User: The target is an adhesin from Pseudomonas, with this sequence: MKARFLAIPFLALAAGSVTAAETIEKQIQVVAQVPTEKFFVEPVGNWMDDPQTLTWNPQREDFGDIRRQFQAKSTIGPVTAFLLNQPEVVSGIDKFGLSVTLAGKALGLTPVPLLTKEQAAAGTTMDFVVSAVKPTGGYKPGSYQGMVNMMFESEAPGGA

The starting minibinder is: GKQIISQPIIPPPSNPEEYVHMLSQYIEVHKQVAASLKARGLDKTKFYRGYKRQIELLKKERKEARRELREERREERRQ

The two are predicted to dock like this:
């Protein structure tokens, strides 16, 4: 029996496809993170082991938010962040945008200050919130998928 | 110090056609991120090389997934 269920489990036929999808997601996370003792950002707990999903609320005809936490610390200086691309989710030709906040601050394509030098040195837990942006005319049916890609930076304050 | 964090927002694919579409979307997003890194002068970094490598791995996986989809469709027609 070829694995007609292409779900997550490690089975004979689907093992390559399931293993490859799982490996790809883990490899993406590895590419995105090179922490050091001087500067790191990491999830609180293990929620990043799996993709995150937006939960549909039929009463509101909208999605609930994804709400998670990152821990960040830096002895280098303040921490800033930005989005590497405009985040969206896509199903065929249909799509909608995502709004991303960290530590209560909306991220865009240009750097946003997240933590002062003092907050970064102490180590700070940041709320990570991803919200759907309702498209004009509402959501179309479909299986939507996308990614949030963030760059975090910590640099010594300039000049001296 | 720089660090990139990427978080997928998806349900798992439920069939081979959805899997191929997921791979195509991942390829496009990785290309967008690689282009963004290059535009920011970060194309000589491990980040950029990592995304370029991931694009090739995703393309290889999509080729295999497309082969499996064609075989499944062929078997369905024999029924």

What site does it occupy?

Model: The binder's opening strand pairs with the target strand running from Gly146 to Ser154, and its two helices lie against the neighbouring surface. All structures and outcomes here are computed predictions, with no binding measurements behind them.

User: Binder Ile5 sits among target Val41, Met48, Phe70, Met150 and Phe152. Suppose Ile5 to Leu were introduced. What would happen to binding?

Model: Probably little change at all, so the start remains the running best. Leucine keeps the backbone hydrogen bond to Met150 but loses packing against both methionines. New contacts elsewhere may compensate.

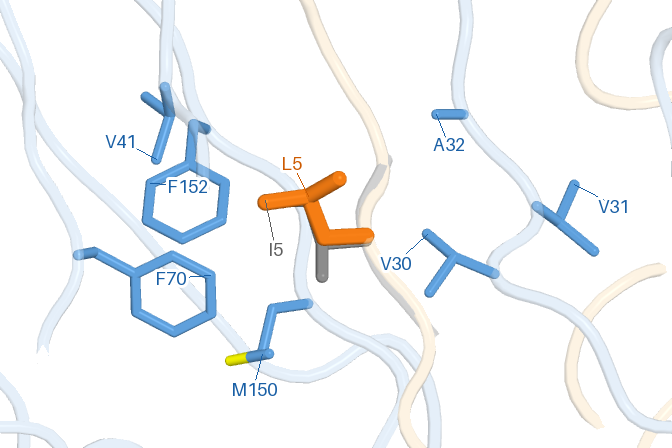
Ile5 to Leu, with the old side chain gray, the new one orange, and target residues including Val41, Phe70 and Phe152 blue. In every panel, a dashed line is a polar contact in that particular model; the discussion ignores those that don't recur across predictions.

User: Binder Ser6 touches target Met147 and hydrogen-bonds to Asn149. Does Ser6 to Arg help or hurt?

Model: Neither, by prediction, and serine stays. Arginine keeps the Met147 contact, while binder Tyr51 takes over bonding to Asn149, perhaps offsetting the lost bond.

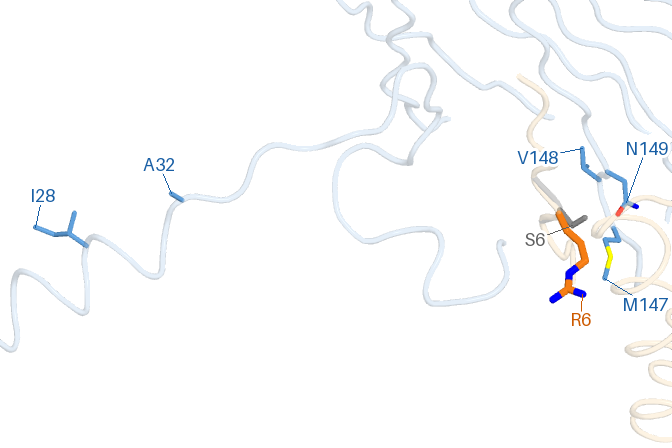
Ser6 to Arg, near target Met147 and Asn149.

User: Binder Ser14, in a loop, has no stable target contact. Ser14 to Gln: keep or toss, binding-wise?

Model: Keep; predicted binding improves, making this the running best. Glutamine finds no lasting partner on the target either, so the contacts don't explain the gain.

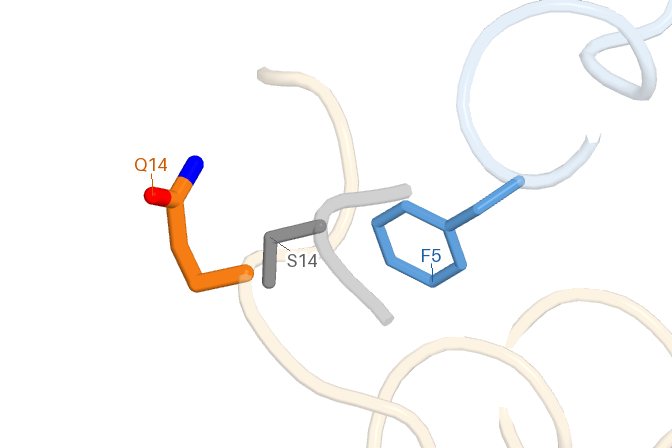
Ser14 to Gln, with target Phe5.

User: Binder Tyr26, in the first helix, rests on target Met147. Suppose Tyr26 to Arg were introduced. What would happen?

Model: Binding would probably weaken greatly, so tyrosine stays. The binder can no longer be placed reliably. A flexible, charged side chain may be a poor substitute for a ring against nonpolar methionine.

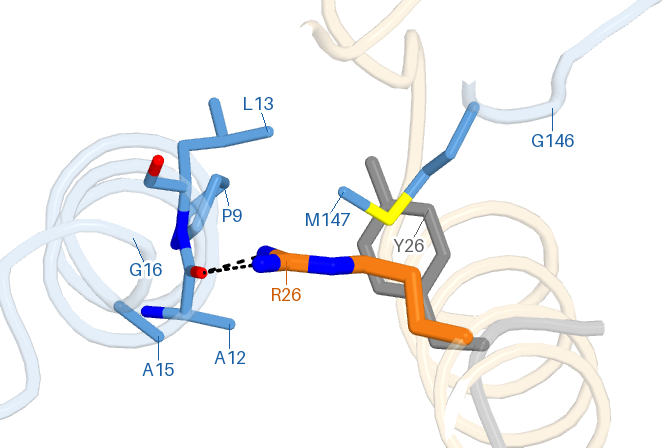
Tyr26 to Arg, with target residues including Gly146 and Met147.

User: Binder Ala65, in the second helix, grazes target Arg4. Does Ala65 to Asn help or hurt?

Model: It hurts predicted binding and is dropped. Asparagine makes no consistent target contact, and its lower preference for helices may be the cost.

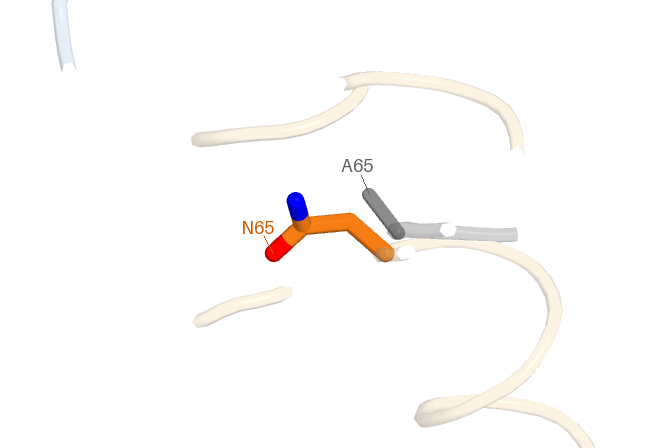
Ala65 to Asn, with no target residue close enough to draw.

User: Binder Pro16, early in the first helix, has no regular target partner. Pro16 to Leu: keep or toss?

Model: Keep; modelled binding improves, and Leu16 joins Gln14 in the running best. Leucine has no regular partner either. Binder Tyr51 gains a hydrogen bond to target Asn149, while binder Gln7 and Ile10 lose some packing, so any benefit seems indirect.

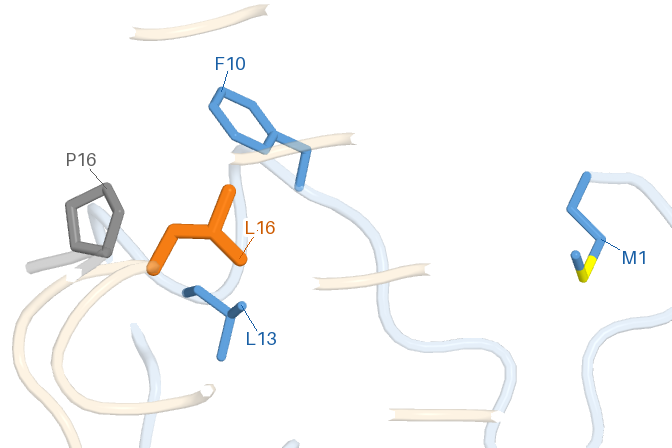
Pro16 to Leu, with target Met1, Phe10 and Leu13.

User: On the strand, binder Ile4 lies against target Leu84 and Met151. Suppose Ile4 to Met were introduced. How would binding respond?

Model: It would probably weaken, so isoleucine stays. Methionine touches the same partners, and the packing at binder Gln7 and Ile10 returns. Isoleucine's branched shape may simply support the strand better.

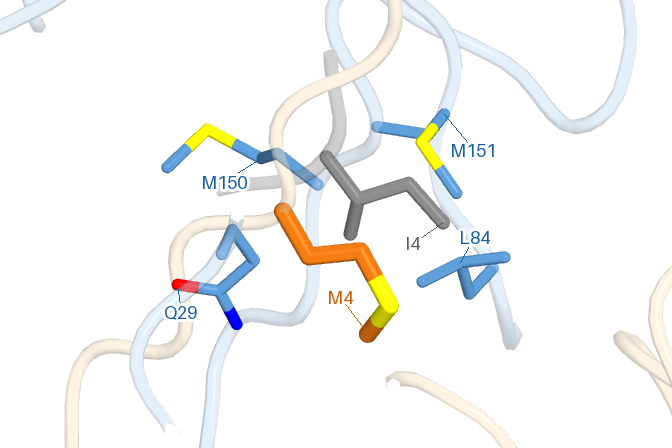
Ile4 to Met, beside target Leu84 and Met151.

User: Binder Lys2 lies along target Met151 and forms a salt bridge with Glu153. Does Lys2 to Tyr help or hurt?

Model: It hurts predicted binding badly and is discarded. Tyrosine touches both residues but cannot supply the salt bridge, a likely cause. Binder Tyr51 also loses its bond to target Asn149.

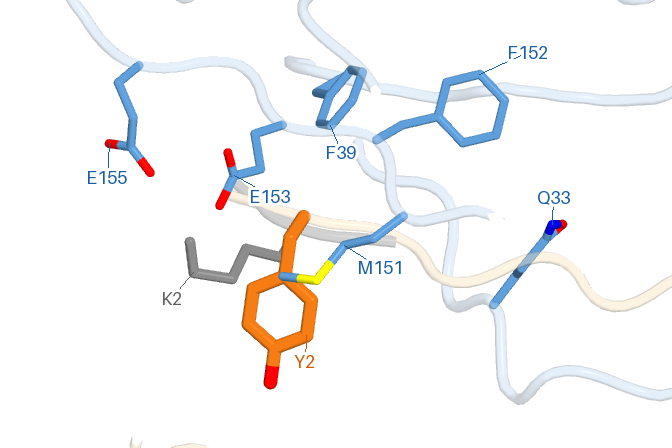
Lys2 to Tyr, beside target Met151 and Glu153.

User: At that same salt-bridging position, Lys2 to His: keep or toss?

Model: Toss; computed binding worsens sharply. Histidine touches both partners and hydrogen-bonds to Glu153, but the binder shifts on the target. Being mostly neutral, histidine probably cannot replace lysine's charge.

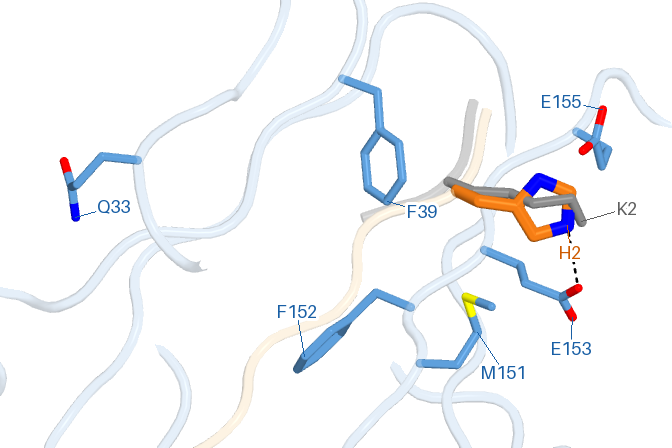
Lys2 to His, beside target Met151 and Glu153.

User: Binder Val33, in the first helix, nestles against target Leu84 and Asn149. Suppose Val33 to Thr were introduced. What would follow?

Model: Binding would likely be far weaker, so valine stays. No dependable bound arrangement emerges. Threonine is similar in shape but swaps a methyl for a hydroxyl, which may be costly to bury beside leucine.

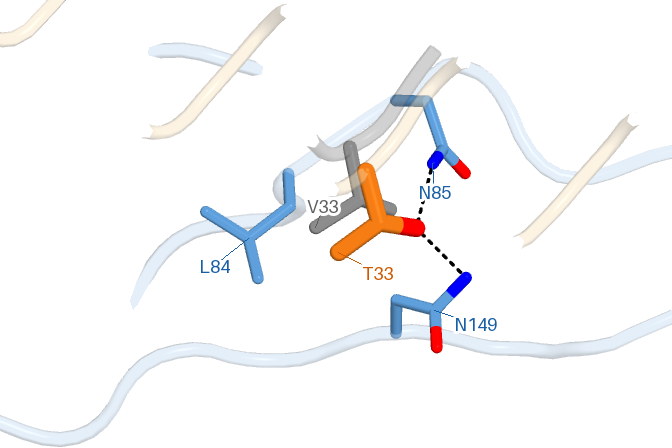
Val33 to Thr, with target Leu84, Asn85 and Asn149.

User: In the running best, binder Tyr26 now touches target Ile24 and Ile28. Does Tyr26 to His help or hurt?

Model: It hurts a great deal in the prediction and is set aside. Histidine meets target Met147 instead of the isoleucines. Together with the arginine design, this suggests that the nonpolar patch prefers a larger aromatic ring.

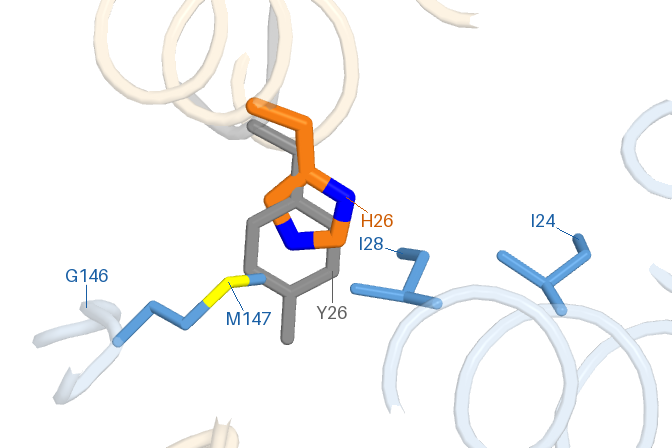
Tyr26 to His, with target Ile24, Ile28 and Met147.

User: Binder Glu61, in the second helix, has no persistent target contact. Glu61 to Asp: keep or toss?

Model: Toss; expected binding worsens. Aspartate only brushes target Gln27. The charge is unchanged, so its poorer fit to a helix may be responsible.

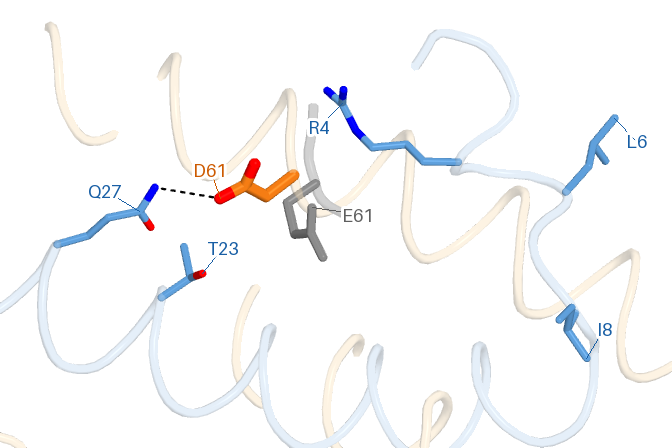
Glu61 to Asp, with target residues including Thr23 and Gln27.

User: Binder Tyr19, in the first helix, lightly contacts target Ala20 and Ile24. Suppose Tyr19 to Thr were introduced. What would happen?

Model: Binding would probably fall steeply, so tyrosine remains. Threonine loses those contacts and the binder repositions. The ring may help seat the helix more than its light contacts suggest.

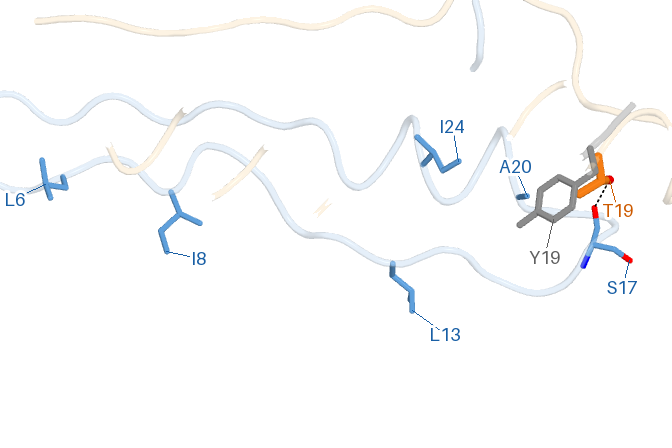
Tyr19 to Thr, with target residues including Ala20 and Ile24.

User: Next door, binder Glu18 skims target Ser143. Does Glu18 to Phe help or hurt?

Model: It hurts modelled binding severely and is dropped. Phenylalanine presses against Ser143 and the binder moves, perhaps because a bulky nonpolar ring fits this polar spot poorly.

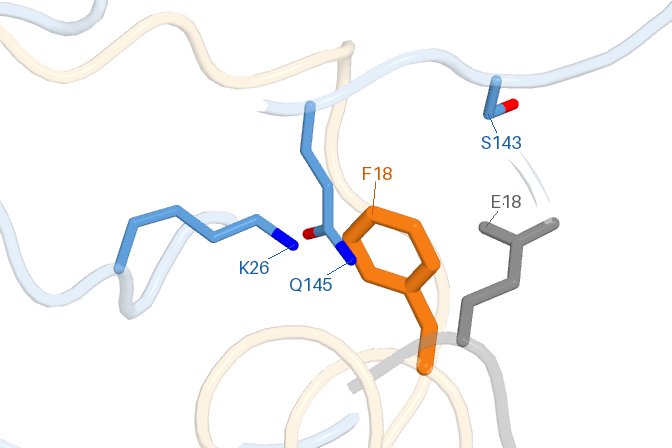
Glu18 to Phe, with target Lys26, Ser143 and Gln145.

User: Binder Phe47, in the second helix, leans on target Gln33. Phe47 to Asp: keep or toss?

Model: Toss; predicted binding is far worse. The binder's placement becomes too uncertain to read contacts from. A small charged residue probably cannot replace the packing that the ring provides.

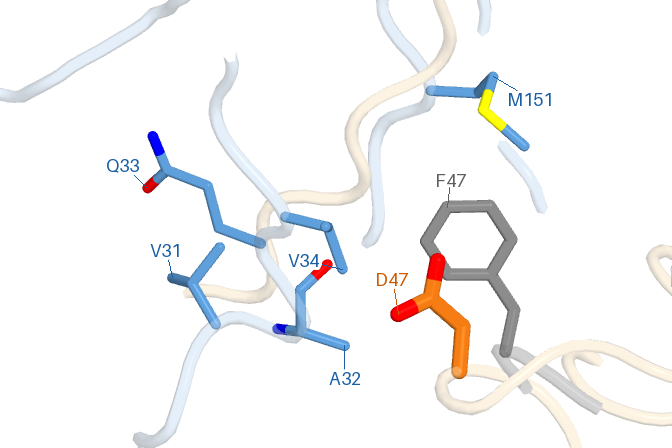
Phe47 to Asp, with target residues including Val31, Gln33 and Met151.

User: Binder Lys2 still touches target Met151 and pairs with Glu153. Suppose Lys2 to Arg were introduced. How would binding change?

Model: Probably very little, and the running best keeps lysine. Arginine preserves the packing and the salt bridge, although binder Tyr51 loses contacts. Set beside tyrosine and histidine, this points to positive charge as the important feature.

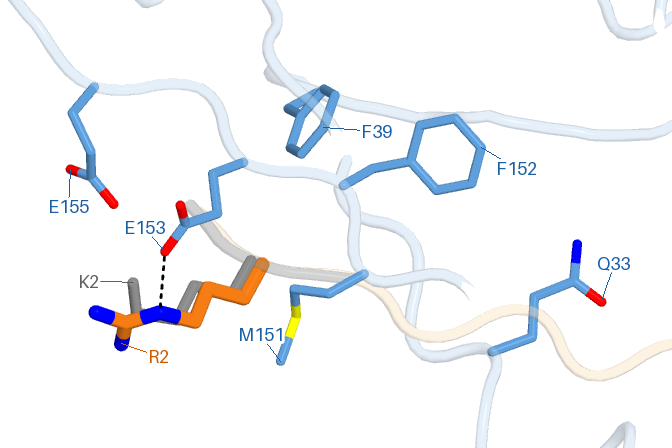
Lys2 to Arg, beside target Met151 and Glu153.

User: Just past the strand, binder Ile10 touches target Glu25 and shares a backbone hydrogen bond with Gln52. Does Ile10 to Gly help or hurt?

Model: It helps predicted binding greatly, giving a new running best. Glycine keeps the Gln52 bond, and its backbone adds one to target Thr53. Binder Gln7 gains packing with target Met48 and a bond to the Asp50 backbone, while binder Pro8 meets target Pro51. Glycine's small size and flexibility may let this stretch settle closer.

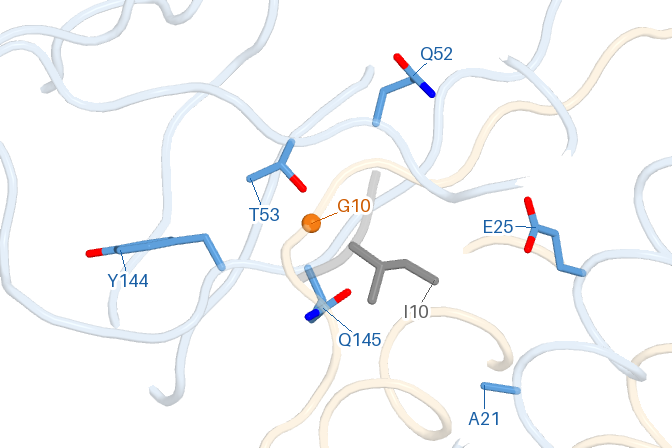
Ile10 to Gly, with target residues including Glu25, Gln52 and Thr53.

User: Binder Gln25, in the first helix, contacts target Val90 and Gln145. Gln25 to Leu: keep or toss?

Model: Either. Predicted binding is about the same, so the running best retains glutamine. Leucine keeps both partners and adds target Gly146, while gains and losses elsewhere may cancel out.

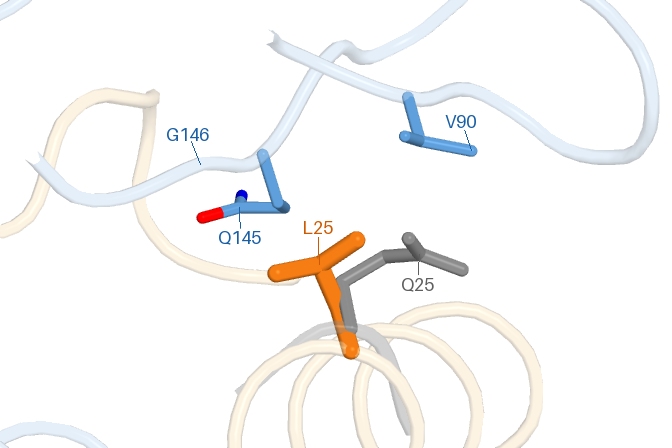
Gln25 to Leu, with target Val90, Gln145 and Gly146.

User: Which design is best overall?

Model: The one carrying Ser14 to Gln, Pro16 to Leu and Ile10 to Gly, predicted to bind far better than the start: GKQIISQPIGPPPQNLEEYVHMLSQYIEVHKQVAASLKARGLDKTKFYRGYKRQIELLKKERKEARRELREERREERRQ

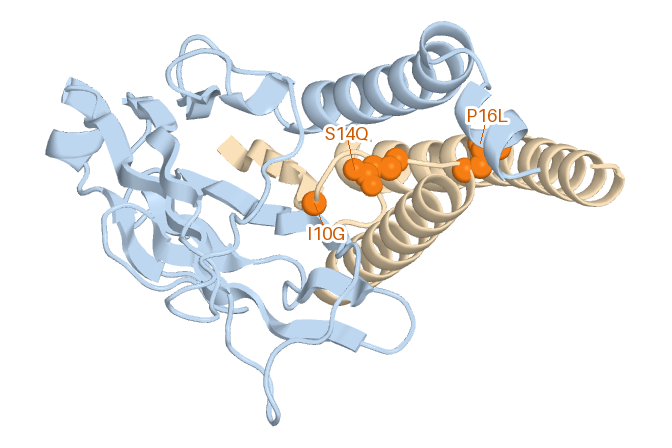
The final complex, with the target pale blue, the binder pale orange, and side chains that differ from the start as orange spheres.

User: What does this target want from a binder?

Model: The predictions favor a strand whose backbone pairs along target Gly146 to Ser154, with nonpolar side chains at binder positions 4, 5 and 9. Isoleucine beats methionine at 4, while isoleucine and leucine both serve at 5. Position 2 prefers lysine or arginine opposite target Glu153, and glycine at 10 suits the target loop around Gln52 and Thr53.

In the binder's helices, they favor aromatic rings at 19, 26 and 47, and nonpolar valine at 33 against target Leu84. Binder Gln14 and Leu16 help without stable target contact, and positions 6 and 25 tolerate the replacements tried.

They argue against removing the charge at 2, trading those rings or Val33 for more polar residues, placing a bulky ring at 18, and putting weak helix formers at 61 or 65.